The target is a DUF4154 domain-containing protein from Pseudomonadota.

Target sequence: MTGRHARRFWLPALFVLGNAIAAPALSAETGAQSRADAVGQVVMGILSYARWPQQPDVIRLCVVGDPAYANALLDGTASPVGLPVRIGVALPDSSRLAEDCDAVYLGGLNEARRQKVLQHIVGRPVLSIVEDDAECAVGAMFCLDVGPERVRFQVNLDSVTRSGVRINPNVLQLSRRRPSP

Starting nanobody: QVQLVESGGGLVQAGGSLRLSCAASGFIVSFIDMGWYRQAPGKQRELVAAIDISGSTDYGDSVKGRFTISRGNAKNTVYLQMNSLSVEDTAVYYCARLLWIAGTNPFPYLVRYWGQGTQVTVSS

Predicted starting complex, target first:
């Protein structure tokens, strides 16, 4: 068929094929971990640019739902920022989110559950981040766009204003480049 | 990768003391919520002690006043000092990385990771 495959079969038919097959499975798992690592770094960066009306000694970040990219946060492997951050979980229907959490990270929630979480924190000084709301229209302050090469986000300025959490505009510099191999 | 490795278990005479250590690796944040659990033969694993990132501690009723959880100087080390041991303290002791659960009182933690366990045997 092609002269290219003939030259290759002289050399690589050996073994390399076995490693190549294993490599795609390992690459897929490494890629998922890389996206979770990038999300963790972006989230910690966002928290570092925030000031609450009553600045907590330890920022309580609550993971809500079943997010796809929160493993680095939950594992405690995200890069530290200046203030200590305590990572926990919260049920989506908890009525105490604003009392127990300084920030919430949402993912894997249907629209009704997501709206309920956001309703419990409206007008309260809780920094909200959602990983799976591309429209960023429903009330979260930060809406991640987790791509294969980088994590980007939109900021809902109306939601920021209502929260009373002040955000340094330099937060927008947190767009990540593709990681170097 | 996250790992928790317990050490310090063994055989001890009733009324004696033992100190367990947990070396944690793969964590980057300053401190994490951690705890000790135990499982006696034929029983469910139960909370022995927990320490949060602020240093606040919590203890199971049967060990209050006898056991002390503490952090080492390194972020990745937690200890359990066990005094006045009795045969009822015989169990496998597990170090655990905890996630606190907002809005709950009687069960404030999920276990994110378990260690391999270390045996403590108290002889009469």

All structures and binding effects here are model predictions, and experiments might show something different.

The first mutant was Gly103→Lys + Leu110→Phe, both in the nanobody's CDR3 (numbered sequentially along the chain). Gly103 had made a backbone hydrogen bond to target Asp100, while Leu110 had grazed target Val89. The modelled interface deteriorated. Lys103 lost the bond and Phe110 found no lasting partner, so the missing bond may have been the cost.

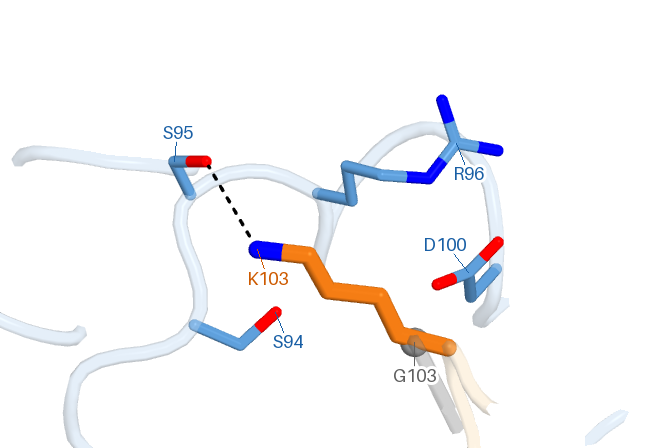
Gly103→Lys near target Ser94, Arg96 and Asp100, with the old side chain gray, the new one orange and target residues blue. The close-ups each come from a single predicted structure, whose polar contacts are dashed; a bond that most other predictions lack is treated as absent in the text.

Next came Trp100→Leu + Arg112→Lys in CDR3. Trp100 had covered a strand patch formed by target Arg60, Cys62, Arg86 and Gly88. Arg112 had hydrogen-bonded to target Asn71, leaned on Leu74 and salt-bridged Asp75. The modelled interface deteriorated sharply, leaving no reliable pose to inspect. Keeping hydrophobicity and charge was apparently not enough.

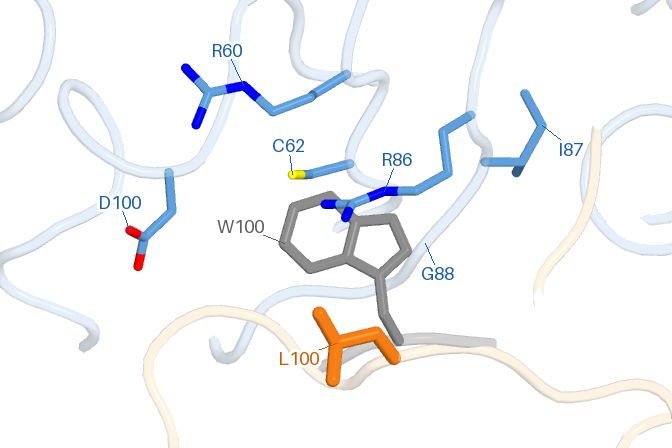
Trp100→Leu beside target Arg60, Cys62, Arg86 and Gly88.

Ile28→Val + Trp100→Met + Tyr113→Asn changed that tryptophan again, along with a CDR1 residue lying along target loop 76–80 and a CDR3 tyrosine hydrogen-bonded to target Asp75. Here the modelled interface deteriorated. Met100 no longer reached target Cys62 or Asp100, and neither Val28 nor Asn113 held a contact. The smaller side chains probably covered too little surface.

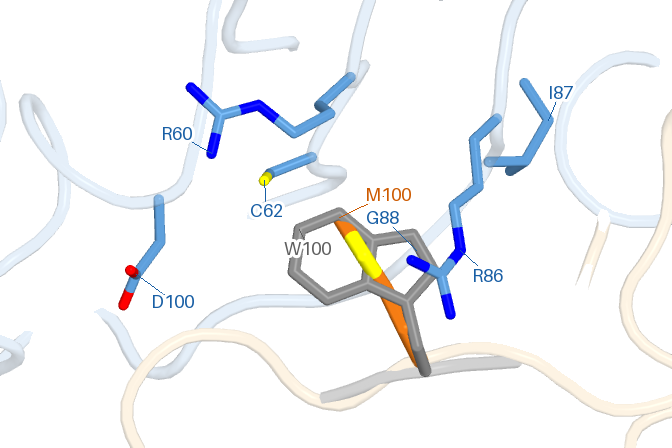
Trp100→Met with target Arg60, Cys62, Arg86 and Asp100.

In Gly103→Met + Arg112→Ile, the old residues had bonded to target Asp100 and to target Asn71 and Asp75, respectively. The result was a large deterioration of the modelled interface. Met103 settled against target Leu91 and Ser94, but Ile112 only brushed Leu74. New hydrophobic packing seemingly could not replace the polar bonds.

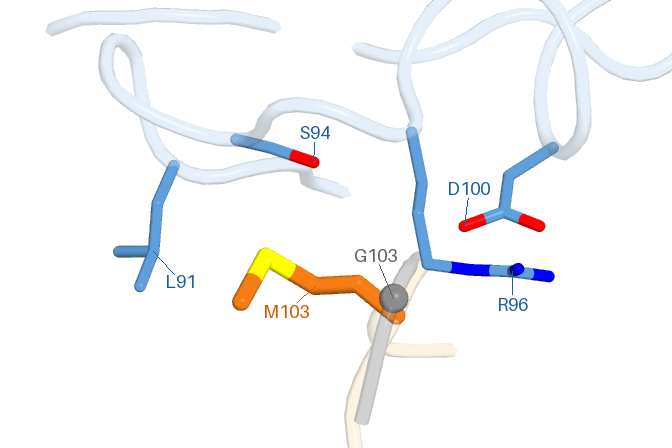
Gly103→Met among target Leu91, Ser94, Arg96 and Asp100.

Ile32→Val altered a CDR1 residue with no persistent target contact. The modelled interface improved, making this the running best. Val32 merely grazed target Gly76, but binder Phe31 gained target Ser79 and Pro80, and binder Ile53 gained target Val85, while binder Ile28 released target Thr77 and Ser79. The benefit was probably indirect, with a smaller side chain letting CDR1 resettle.

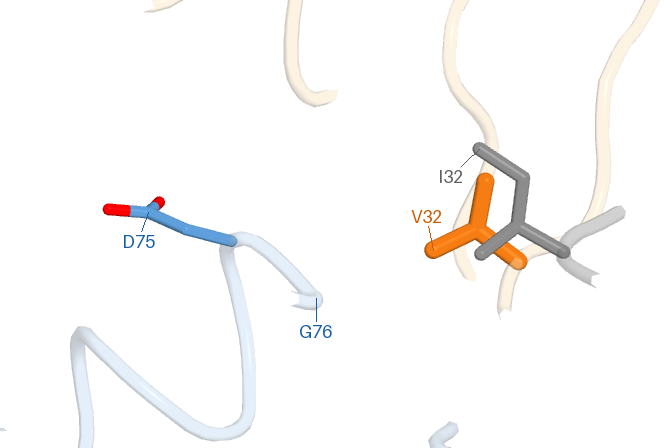
Ile32→Val near target Asp75 and Gly76.

The CDR3 pair Ala102→Phe + Leu110→Arg followed. Ala102 had touched target Ala90 and shared a backbone hydrogen bond with Val89, whereas Leu110 had no stable partner. With these swaps the modelled interface deteriorated. Phe102 moved onto the strand patch, and binder Trp100 lost target Arg60 and Cys62, suggesting that the rings competed for one site. Arg110 hardly reached the target.

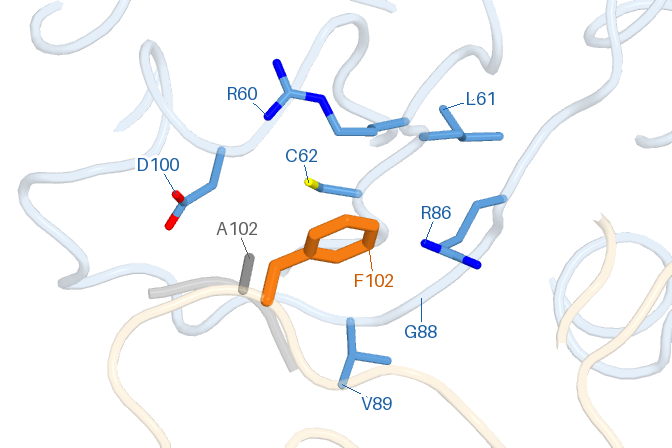
Ala102→Phe with target Arg60, Cys62, Arg86 and Val89.

Ile53→Val + Trp100→Phe involved a CDR2 residue resting on target Val58, Val85 and Arg86, plus the ring on the strand patch. The modelled interface improved, and both swaps joined the running best. Val53 gave up target Val85, while Phe100 still covered the patch and kept its backbone bond to target Val89. A compact ring may fit well between the target's arginines, though neither swap was tested alone.

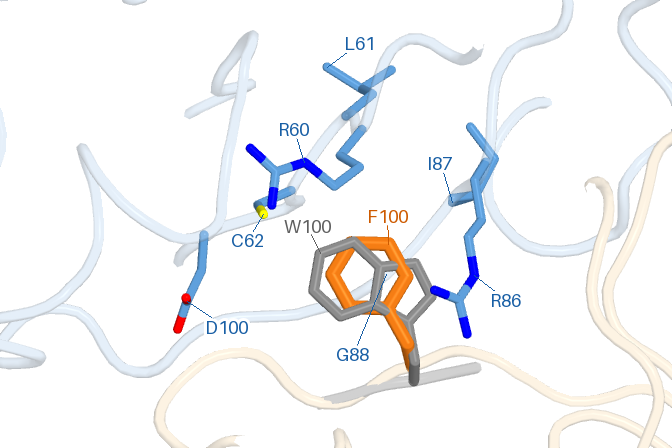
Trp100→Phe against target Arg60, Cys62, Arg86 and Gly88.

Before Ala102→Pro + Leu110→Ala, both positions had engaged target Val89, the alanine by its backbone and the leucine by packing. The modelled interface was essentially unchanged. Proline, lacking an amide hydrogen, lost the backbone bond but added contact with target Cys101, and binder Arg97 bonded to the backbone of target Leu73. Gains and losses may have cancelled.

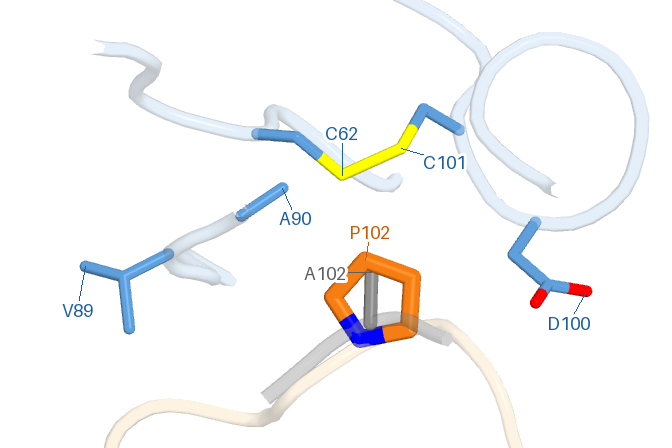
Ala102→Pro beside target Val89, Ala90, Asp100 and Cys101.

Asp52→Tyr + Phe100→Asp replaced a CDR2 salt bridge to target Arg86 and the ring on the strand patch. The modelled interface deteriorated severely, and no trustworthy pose emerged. Despite the nearby arginines, a small carboxylate was probably a poor substitute for a broad nonpolar ring, although Tyr52 may have contributed.

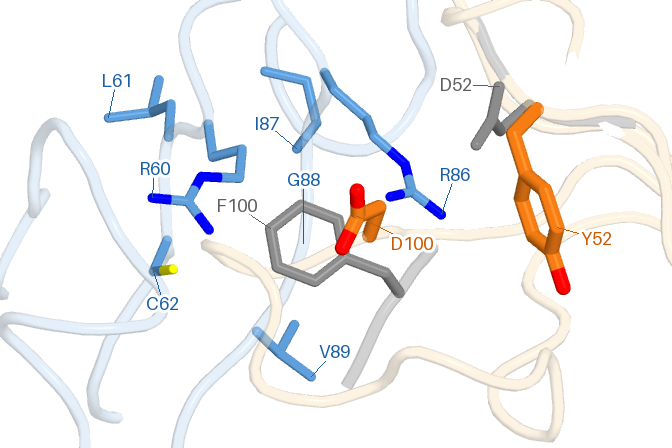
Phe100→Asp + Asp52→Tyr laid onto the earlier design's pose, with target Arg60, Cys62 and Arg86.

In Asp33→Trp + Phe107→Thr, the CDR1 aspartate had salt-bridged target Arg86 and the CDR3 phenylalanine had rested on target Asp100. A steep deterioration of the modelled interface followed. Trp33 still touched target Arg86 but could not pair with its charge, and Thr107 made no lasting contact. Either loss could have mattered.

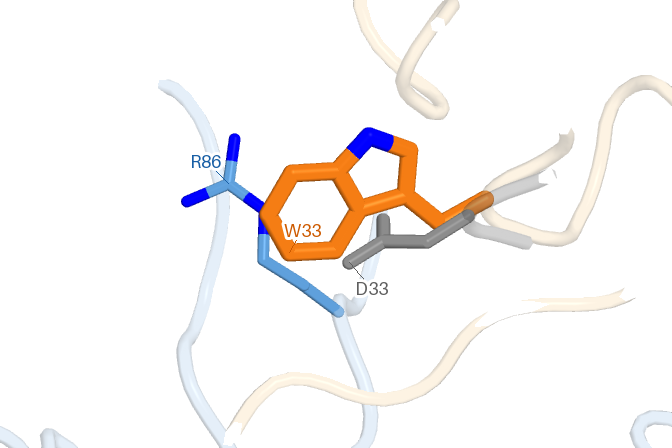
Asp33→Trp next to target Arg86.

Ala102→Pro + Phe107→Leu revisited the backbone partner of target Val89 and the ring on target Asp100. The modelled interface held roughly level. Pro102 again reached target Cys101, while Leu107 lost contact. The ring at 107 thus looked dispensable, pointing to Asp33→Trp as the likelier problem in the previous mutant.

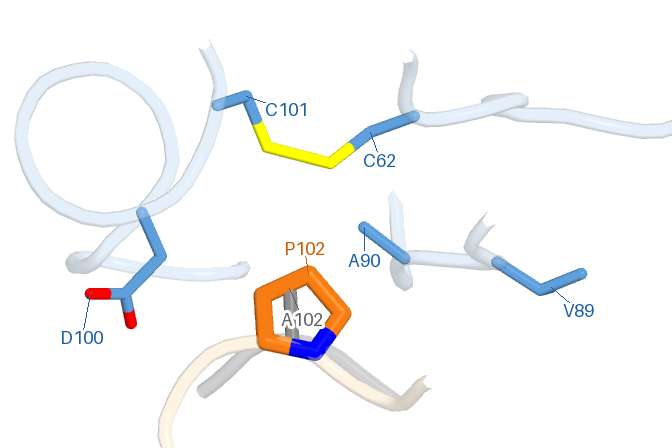
Ala102→Pro with target Cys62, Val89, Ala90 and Cys101.

Phe27→Leu + Val53→Glu + Arg97→Trp spanned all three CDRs. Phe27 had touched target Gly76, Val53 had lain against target Val58 and Arg86, and Arg97 had bonded to the backbone of target Leu74. The modelled interface deteriorated greatly. Trp97 met target Asp75, but Leu27 disengaged, Glu53 only skimmed target Val58, and binder Arg112 lost its bond to target Asn71. The damage may have been cumulative.

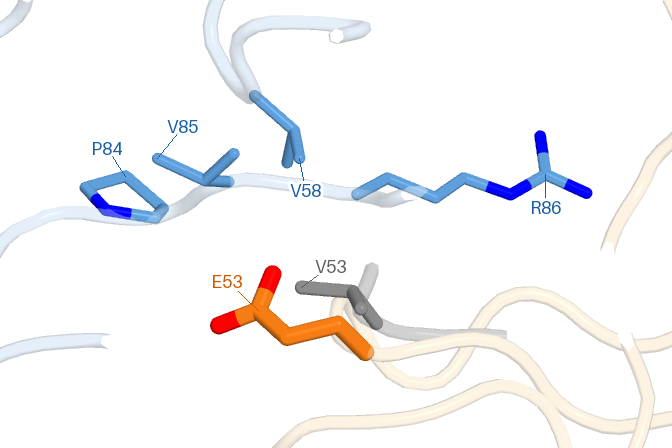
Val53→Glu near target Val58, Val85 and Arg86.

Ser54→Asp changed a CDR2 residue in glancing contact with target Val58. It made little difference to the modelled interface. Asp54 stayed just as peripheral, presumably with no partner close enough to use its charge.

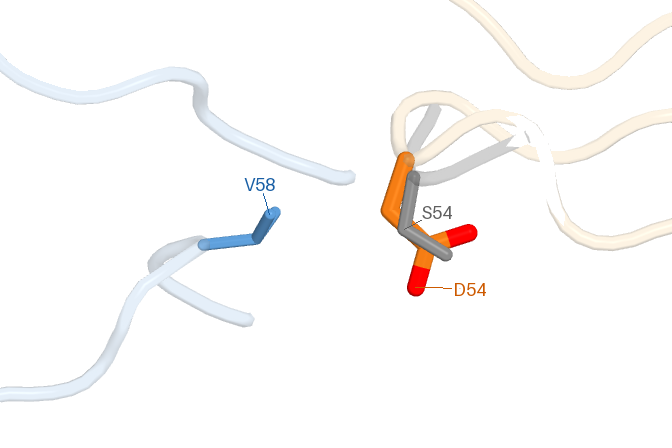
Ser54→Asp beside target Val58.

Phe100→Glu + Arg112→Tyr exchanged the ring on the strand patch and the arginine holding target Asn71 and Asp75. The modelled interface deteriorated drastically. No dependable pose was available to explain why, but the result resembled earlier mutants that gave up either the ring or the arginine.

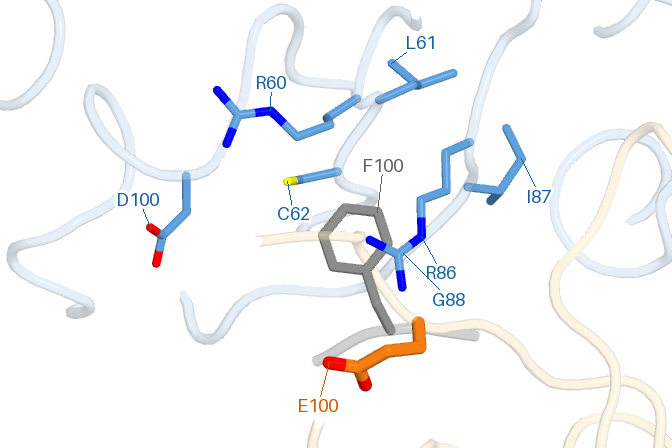
Phe100→Glu laid onto the earlier design's pose, with target Arg60, Cys62 and Arg86.

Asp52→Thr + Ala102→Pro + Leu110→Ala combined a salt-bridge partner of target Arg86 with the pair that had engaged target Val89. The modelled interface stayed about the same, and the running best was retained. Thr52 still lay against target Arg86, and the other two behaved as before. Since that pair had been neutral alone, the charge at 52 appeared unnecessary.

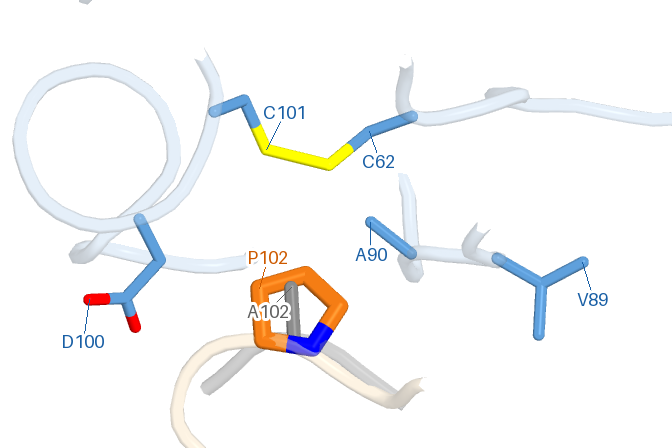
Ala102→Pro near target Val89, Ala90, Asp100 and Cys101.

In Asp52→Thr + Arg97→Asn + Thr104→Ser, the old residues had respectively salt-bridged target Arg86, bonded to the backbone of target Leu74, and brushed target Arg96 and Asp100. The modelled interface improved, and all three swaps were kept. Thr52 stayed on target Arg86, while Asn97 and Ser104 made only faint contacts, which hardly explains the gain. It may have come through CDR1, where binder Ile28 regained a backbone bond to target Gly76 and binder Phe31 spread onto target Gly76 and Ala78.

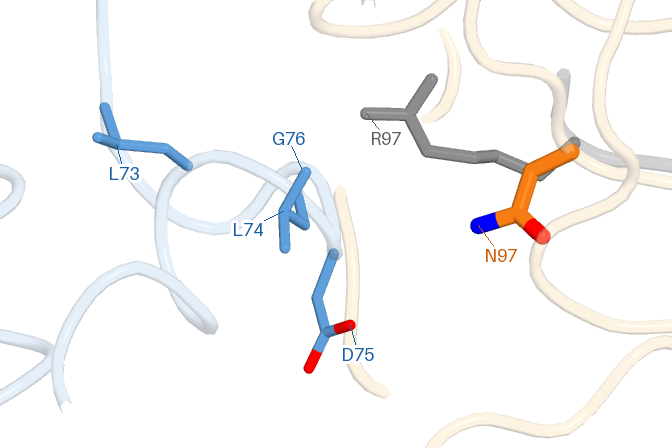
Arg97→Asn alongside target Leu73, Leu74, Asp75 and Gly76.

That mutant was the overall best, carrying Ile32→Val + Asp52→Thr + Ile53→Val + Arg97→Asn + Trp100→Phe + Thr104→Ser. Its modelled interface was confidently predicted and greatly improved over the start.

Final sequence: QVQLVESGGGLVQAGGSLRLSCAASGFIVSFVDMGWYRQAPGKQRELVAAITVSGSTDYGDSVKGRFTISRGNAKNTVYLQMNSLSVEDTAVYYCANLLFIAGSNPFPYLVRYWGQGTQVTVSS

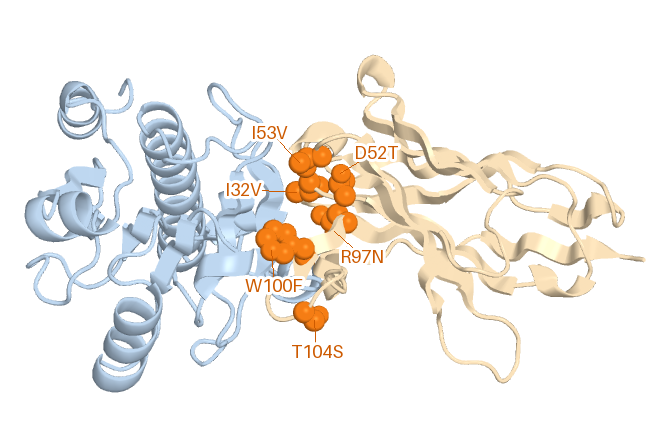
The whole final complex, with the target pale blue, the binder pale orange and side chains that differ from the start as orange spheres.

For this target, the predictions favor an aromatic ring at binder position 100, phenylalanine in the best design, lying across target Arg60, Cys62 and Arg86–Gly88 while its backbone pairs with that strand. Hydrophobic Leu99 and Ile101 flank it on the binder. They also favor keeping Arg112 and Tyr113 against the target helix around Asp75, and Asp33 opposite target Arg86, although this evidence comes from combined swaps. In CDR1, they favor valine at 32, with Phe31 and the Ile28 backbone engaging target loop 76–80.

Compact residues suited binder positions 52, 53 and 97, and positions 54, 102, 107 and 110 tolerated some swaps without a predicted gain. The predictions argue against aliphatic or acidic residues at 100, a competing ring at 102, long side chains at 103, and giving up the salt bridges from Asp33 or Arg112.